Client: I want to start with the surface this binder covers. The target is archaeal translation initiation factor 2 subunit beta, and the binder is a 70-residue minibinder.

Target sequence: MAEEYDYNKLLEKARKQLPDKVFKHERLEMPKLSSLIEGNRTFVKRFTDATSIIRRDSKHVMKYLAKELGSQANMEGTSAVFQGKFGSYTINTKFAKYVDLYVLCTECKKPDTTLIKENRMTFVKCEACGAKKHVDEIK

Starting binder sequence: SNPYKEMYELLQLFGDYLGERVDKEIKKLEFLYIDIMEKRRKGDKEVKIVEKEFLKRFARFNDIVDKIQN

Modelled complex:
């Protein structure tokens, strides 16, 4: 196919297809992760800032993401480093799933929860409504 | 500015807005975006081929979104 696309026109059309409310960021309550790919490694900068917002141990979140990406991971300072080339969209899709499974209360949908261990099982306990949900271990 | 980065950032907003309905198309564009950025960093002249494919797929993405909303 001949090259006939103008990126400015394509970008303008795409922007017009999103409601204005999407651009205000008021609707995004959870942090978004940003990735930088260098060689065969992906760096999520300020990873500990993001995990602190959701009040979760960075290693727990990192283990989940590594498993979902099929990768090995380690902490370097405040960054998480994954083996492989992963874009921010893919990483944030997996992070959103983590939040849904391990952070949000299934009863009241509030993020005011903690992970607790009882009898070798892990639970998400809601500090707002008191609900408690069993969750799988990350291995 | 980098227009491909700007397009990619918009795709992430579409993912938030339309969810699974556009997930596969965004992942295809994400793959091409990563290839573009890596090729630009290395000075690989083949990047123009990947850029053309990205624009073609982005145009298709716009059409898909239009059909979803109409």

Consultant: It covers two main patches. One runs from target Y5 to F23, along a helix bearing L10, L11, A14 and Q17 and on past L18. It is largely hydrophobic, with charged edges, and binder helices 1 and 3 lie against it. The other is where a target loop turns into a helix, from G87 to T90, met by binder helices 1 and 2. Every structure and outcome we discuss is computed, and none is measured.

Client: Call the best design so far the incumbent, with each mutant made from it and compared with it. What does D23E do to the binder?

Consultant: It is expected to hurt. Binder D23, on helix 2, lies against target Y89 and hydrogen-bonds to it. Glutamate keeps the charge and still touches the tyrosine, but the hydrogen bond is gone. The extra methylene probably carries the carboxylate past the spot where it can bond.

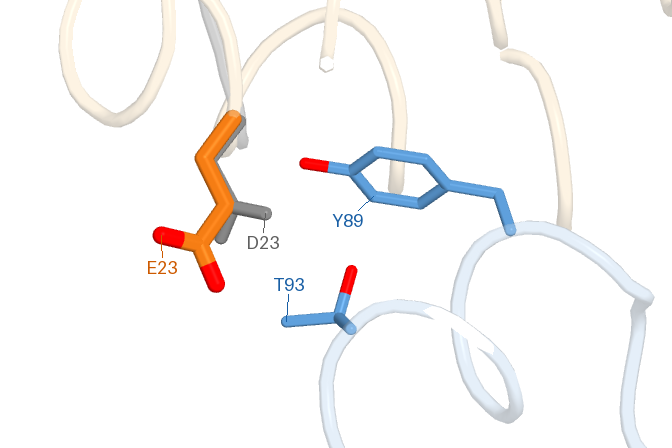
Substitution D23E near target Y89 and T93, with the old side chain in gray, the new one in orange and target residues in blue. Dashes in these pictures mark polar contacts in a single prediction; the description keeps to bonds found in a majority of the models.

Client: How about P3Y with D23W?

Consultant: That pair is expected to hurt badly. On helix 1, binder P3 touches target Y7, and tyrosine extends this to N8 and L11. Tryptophan at 23 spreads over target Y89, T93 and K97 but makes no hydrogen bond to Y89. Binder L10 also loses target L11, and binder L55 loses target L10. Larger side chains reach more surface without improving the prediction, though this mutant cannot tell us which is responsible.

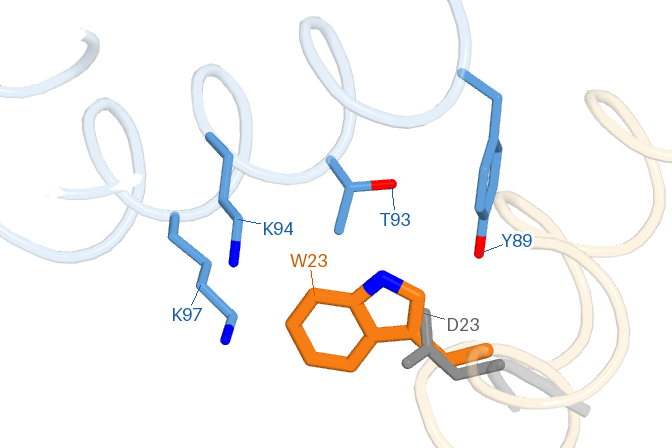
Substitution D23W with target Y89, T93, K94 and K97.

Client: And E30M?

Consultant: Expect it to hurt a great deal. Binder E30, on helix 2, rests on target G87 and hydrogen-bonds to the backbone of Y89 and T90 and to the T90 side chain. The first turn of a helix exposes backbone NH groups and carries a partial positive charge, which suits a carboxylate. Methionine is a poor substitute for such an acceptor, and the prediction no longer places the binder reliably.

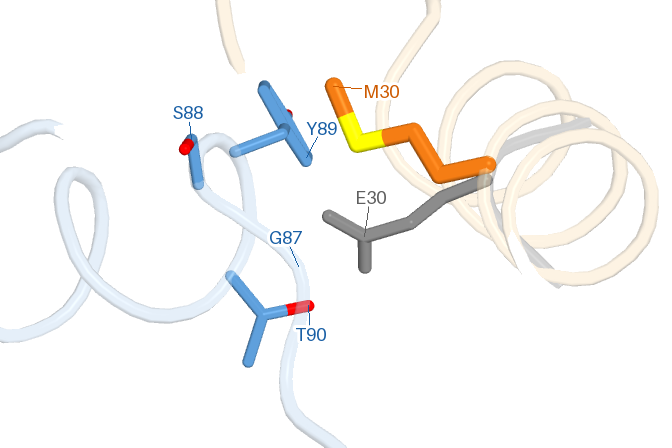
Substitution E30M, laid onto the earlier design's pose, with target G87, S88, Y89 and T90.

Client: What happens with D23L?

Consultant: This is also expected to hurt severely. Leucine resembles aspartate in shape but cannot hydrogen-bond to target Y89. The modelled complex is too uncertain to read new contacts from, so I can only infer that a hydrophobic surface alone is not enough here.

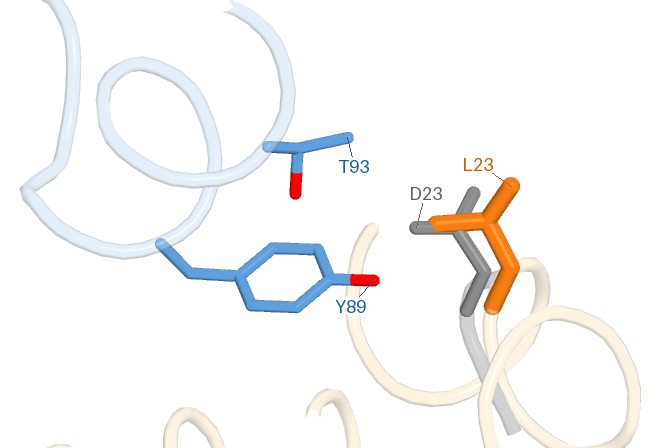
Substitution D23L with target Y89 and T93.

Client: What about E30R?

Consultant: Arginine is expected to hurt heavily, and again no trustworthy binding arrangement emerges. It puts a positive hydrogen-bond donor where glutamate meets the target backbone at Y89 and T90. Together with methionine, this suggests that the site needs an acceptor, and that being long or polar does not suffice.

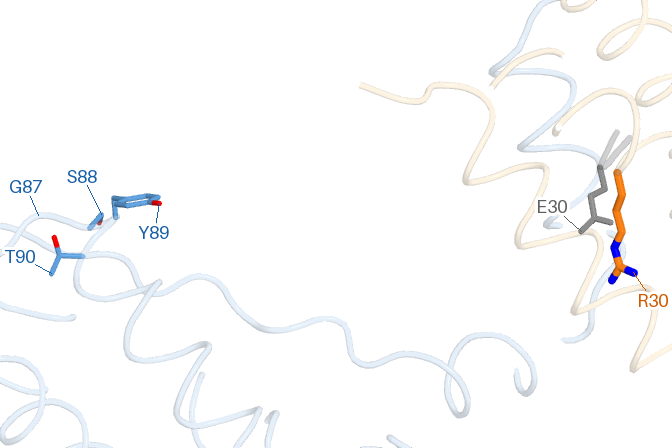
Substitution E30R with target G87, S88, Y89 and T90.

Client: How does D63E fare?

Consultant: It is expected to make no real difference. Binder D63, on helix 3, forms a salt bridge with target K13, and glutamate forms it too. A flexible lysine can presumably follow the longer acid, whereas a rigid tyrosine ring has less freedom. The starting design remains the incumbent.

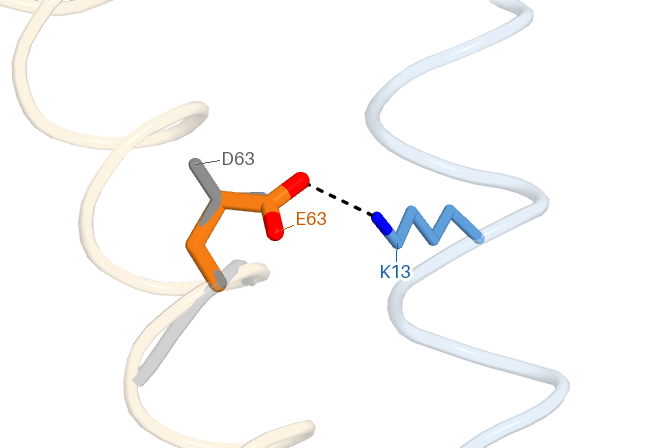
Substitution D63E with target K13.

Client: And D23H?

Consultant: Histidine is expected to help. Like aspartate, it both touches target Y89 and hydrogen-bonds to it, and it offers a flat ring to lie against the tyrosine. Nearby, binder K27 gains a hydrogen bond to target T90, and binder E30 now presses on Y89, although that also happens in the unfavorable D23E mutant. Glutamate, tryptophan and leucine show no bond to Y89, so the likely advantage is adding a compact ring while keeping that bond. This mutant becomes the incumbent.

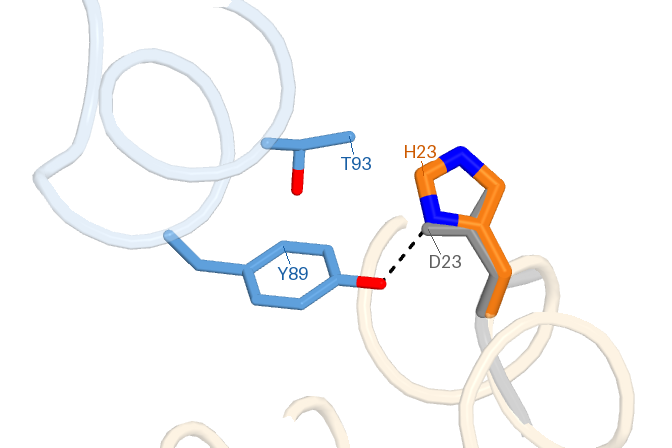
Substitution D23H with target Y89 and T93.

Client: What comes of Q12Y with K52R?

Consultant: Together they are expected to hurt a lot. Binder Q12, on helix 1, lies against target S88 and Y89. Tyrosine keeps both contacts and adds a hydrogen bond to the Y89 backbone. Position 52, on helix 3, has no lasting contact with the target as either lysine or arginine. These contacts do not explain the loss.

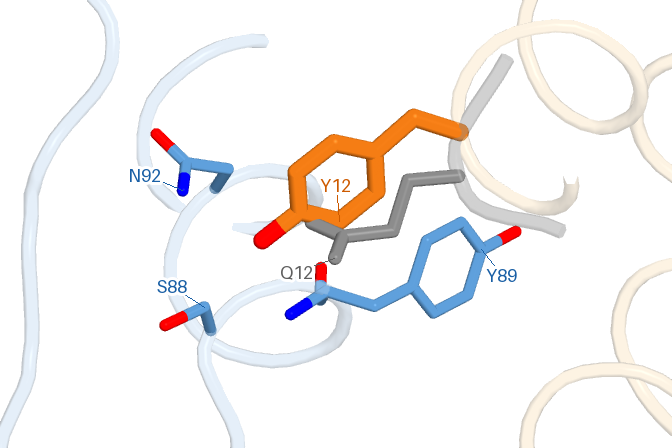
Substitution Q12Y with target S88, Y89 and N92.

Client: And Q12Y with N62L?

Consultant: That combination is expected to hurt. The tyrosine now touches target Y89 and N92 instead of S88 and Y89. Binder N62, on helix 3, lies over target K13 and A14 and hydrogen-bonds to Q17 and the L10 backbone. Leucine touches all of these, but only its backbone can bond, which it does with Q17. Binder E6 loses its salt bridge to target R15, and binder D66 its backbone bond to Q17. Lost polar contacts may contribute, but the two substitutions cannot be separated here.

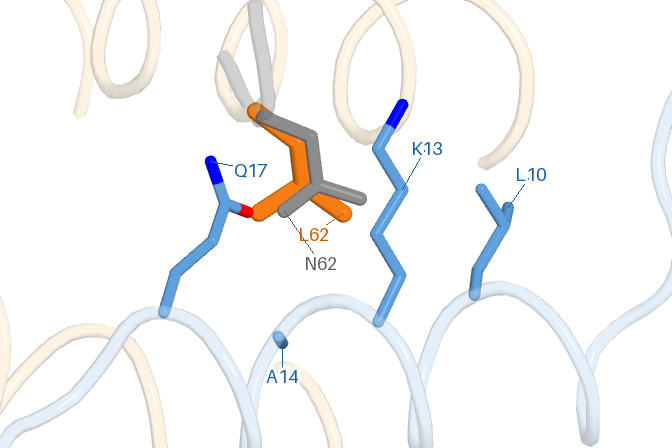
Substitution N62L with target L10, K13, A14 and Q17.

Client: Suppose Q12Y is paired with L11A.

Consultant: This mutant, too, is expected to hurt. Binder position 11, on helix 1, makes no consistent target contact as leucine or alanine. The tyrosine touches target S88, Y89 and N92 and hydrogen-bonds to N92, while binder N62 gains a backbone bond to Q17. But binder E6 loses target R15, binder M7 loses target L10, and binder Y8 loses its bond to the S88 backbone. All those losses are on helix 1, which may be sitting a little differently.

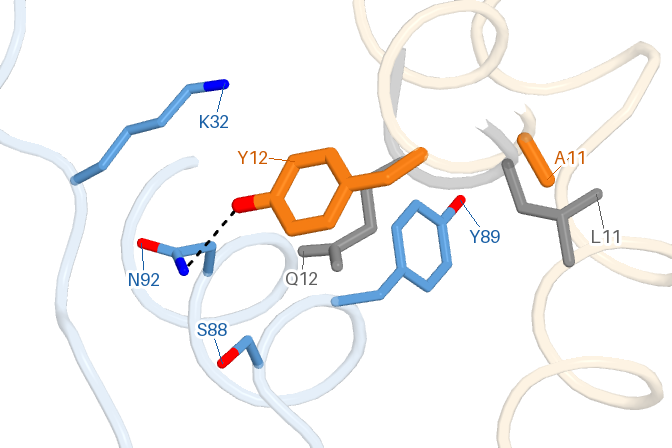
Substitutions Q12Y and L11A with target K32, S88, Y89 and N92.

Client: What about P3Y with D16E?

Consultant: The expected effect is about neutral, so the incumbent stays. Tyrosine at 3 again reaches target N8 and L11 as well as Y7. Glutamate at 16, on helix 1, keeps the aspartate's salt bridge to target K32, and binder N62 gains a backbone bond to Q17. Since P3Y is tolerated in this company, D23W looks the likelier cause of the earlier loss, though neither is tested alone.

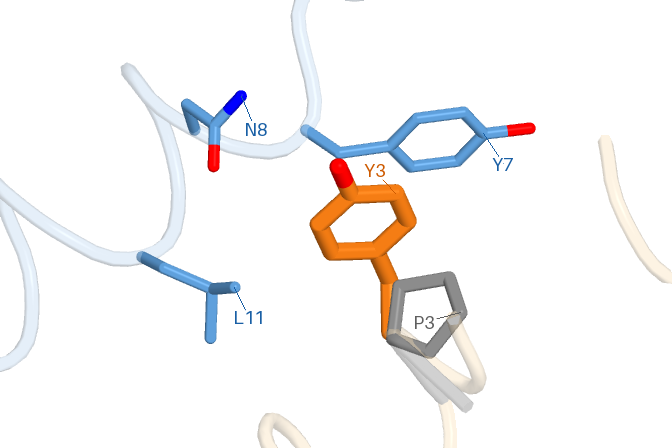
Substitution P3Y with target Y7, N8 and L11.

Client: And Q12Y by itself?

Consultant: Alone, it is expected to hurt greatly. The ring touches target K32, Y89 and N92 and gives up glutamine's contact with S88, while binder H23 picks up target T93. So this substitution is enough to cause a large predicted loss. The tyrosine settles differently from mutant to mutant, perhaps because it has no comfortable place beside Y89. The milder losses with N62L or L11A could mean those partly compensate.

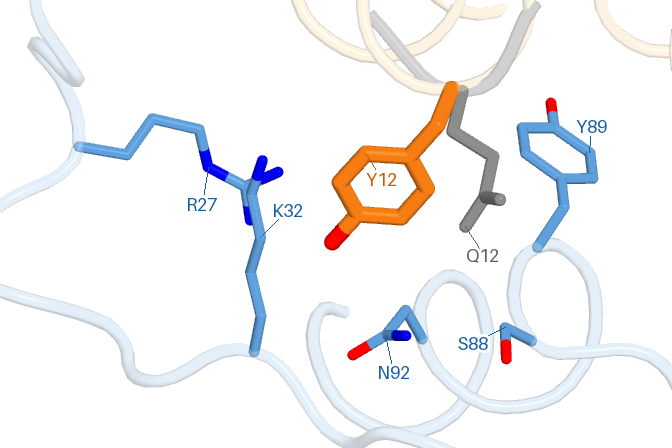
Substitution Q12Y with target R27, K32, S88, Y89 and N92.

Client: How do Y8L and F14M do together?

Consultant: They are expected to hurt substantially. Both are on helix 1. Binder Y8 lies against target Y89 and hydrogen-bonds to the backbone of S88 and Y89, whereas the shorter leucine, with no hydroxyl, keeps no regular contact. Binder F14 covers target A14, Q17 and L18, and methionine lets go of Q17. Binder L13 also loses target L18, and binder K27 its bond to T90. New contacts from binder H23 to T93 and binder E30 to the S88 backbone apparently do not compensate. Both patches are disturbed, and either substitution could be the main cause.

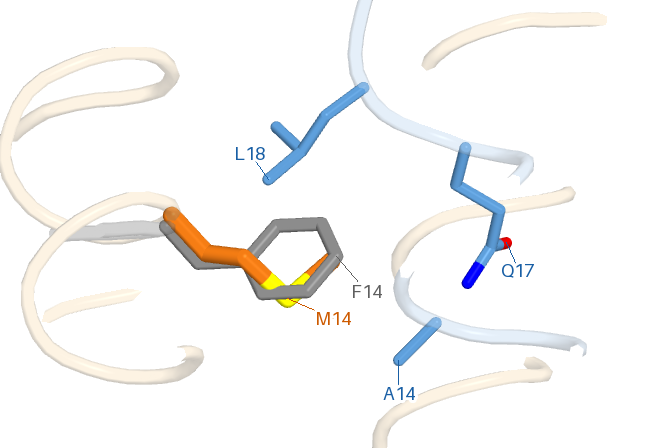
Substitution F14M with target A14, Q17 and L18.

Client: What about K5E with K27L?

Consultant: This pair is expected to help, and the mutant takes over as incumbent. Binder position 5, on helix 1, has no persistent target contact before or after. On helix 2, binder K27 touches target Y89 and hydrogen-bonds to T90, and leucine keeps only the Y89 contact, so that bond appears dispensable. Leucine may suit the aromatic ring better. Both substitutions also make the binder less positive, which could suit a lysine-rich target. The contacts do not settle which deserves the credit.

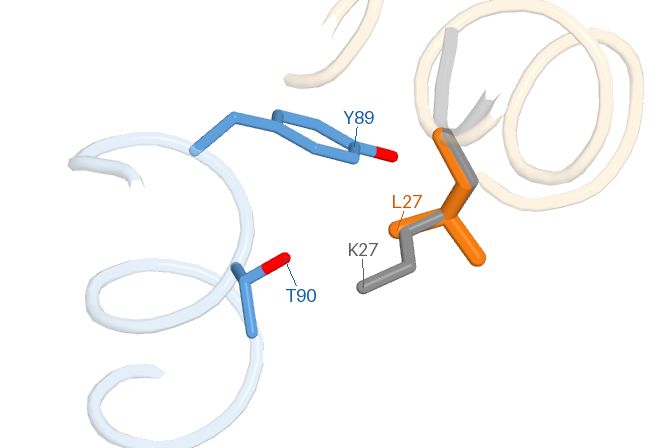
Substitution K27L with target Y89 and T90.

Client: How does Q12Y behave on this new incumbent?

Consultant: Once more it is expected to hurt badly. Glutamine here touches target Y89, but tyrosine leaves it for K32 and N92. Binder D16 loses its salt bridge to K32, possibly because the ring intrudes, while binder E38 gains contact with target K85. The details vary with the background, but every mutant with tyrosine at 12 is predicted to be worse.

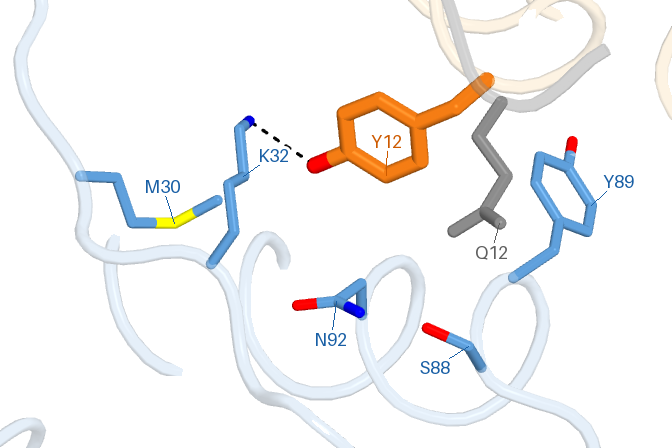
Substitution Q12Y with target M30, K32, S88, Y89 and N92.

Client: And I26V?

Consultant: Expect essentially no change. Binder I26, on helix 2, rests against target Y89, and valine does the same with one carbon fewer. That carbon seems to add little, and the incumbent keeps its isoleucine.

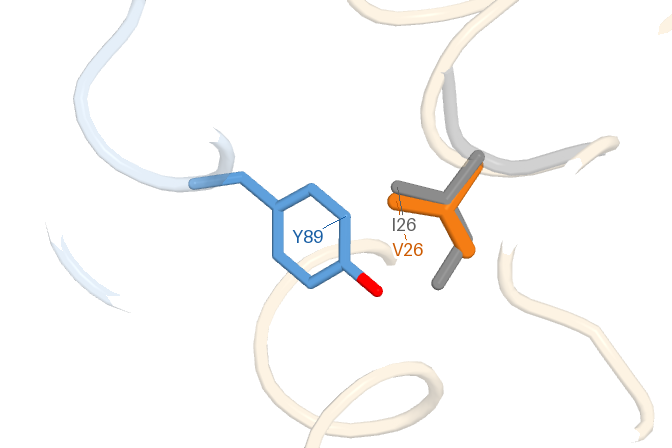
Substitution I26V with target Y89.

Client: Which design comes out best overall?

Consultant: The one carrying K5E, D23H and K27L. It is predicted to be far better than the start, with a confidently modelled interface.

Final binder sequence: SNPYEEMYELLQLFGDYLGERVHKEILKLEFLYIDIMEKRRKGDKEVKIVEKEFLKRFARFNDIVDKIQN

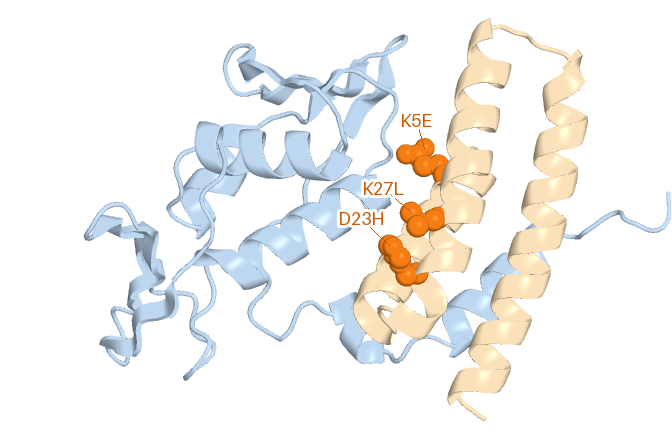
The whole final complex, with the target in pale blue, the binder in pale orange and the side chains that differ from the start as orange spheres.

Client: So what does this target want from a binder?

Consultant: The predictions favor a close fit around target Y89 and T90. Binder position 30 wants an acceptor, here glutamate, facing the start of that helix. Position 23 wants a compact side chain that hydrogen-bonds to Y89, with histidine preferred to aspartate. Isoleucine or valine serves at 26, leucine at 27 is favored together with glutamate at 5, and glutamine is worth keeping at 12.

On the other patch, binder M7, L10, L13, Y17, L55 and F58 supply hydrophobic cover and N62 supplies hydrogen bonds, though none is varied alone. Y8 and F14, one on each patch, are best kept, since replacing both is predicted to be costly. Either acid appears to serve at 16 and 63, opposite target K32 and K13.

The predictions argue against methionine or arginine at 30, tyrosine at 12, and side chains at 23 that give up the bond to Y89. They also give no reason to add bulk merely to touch more of the target.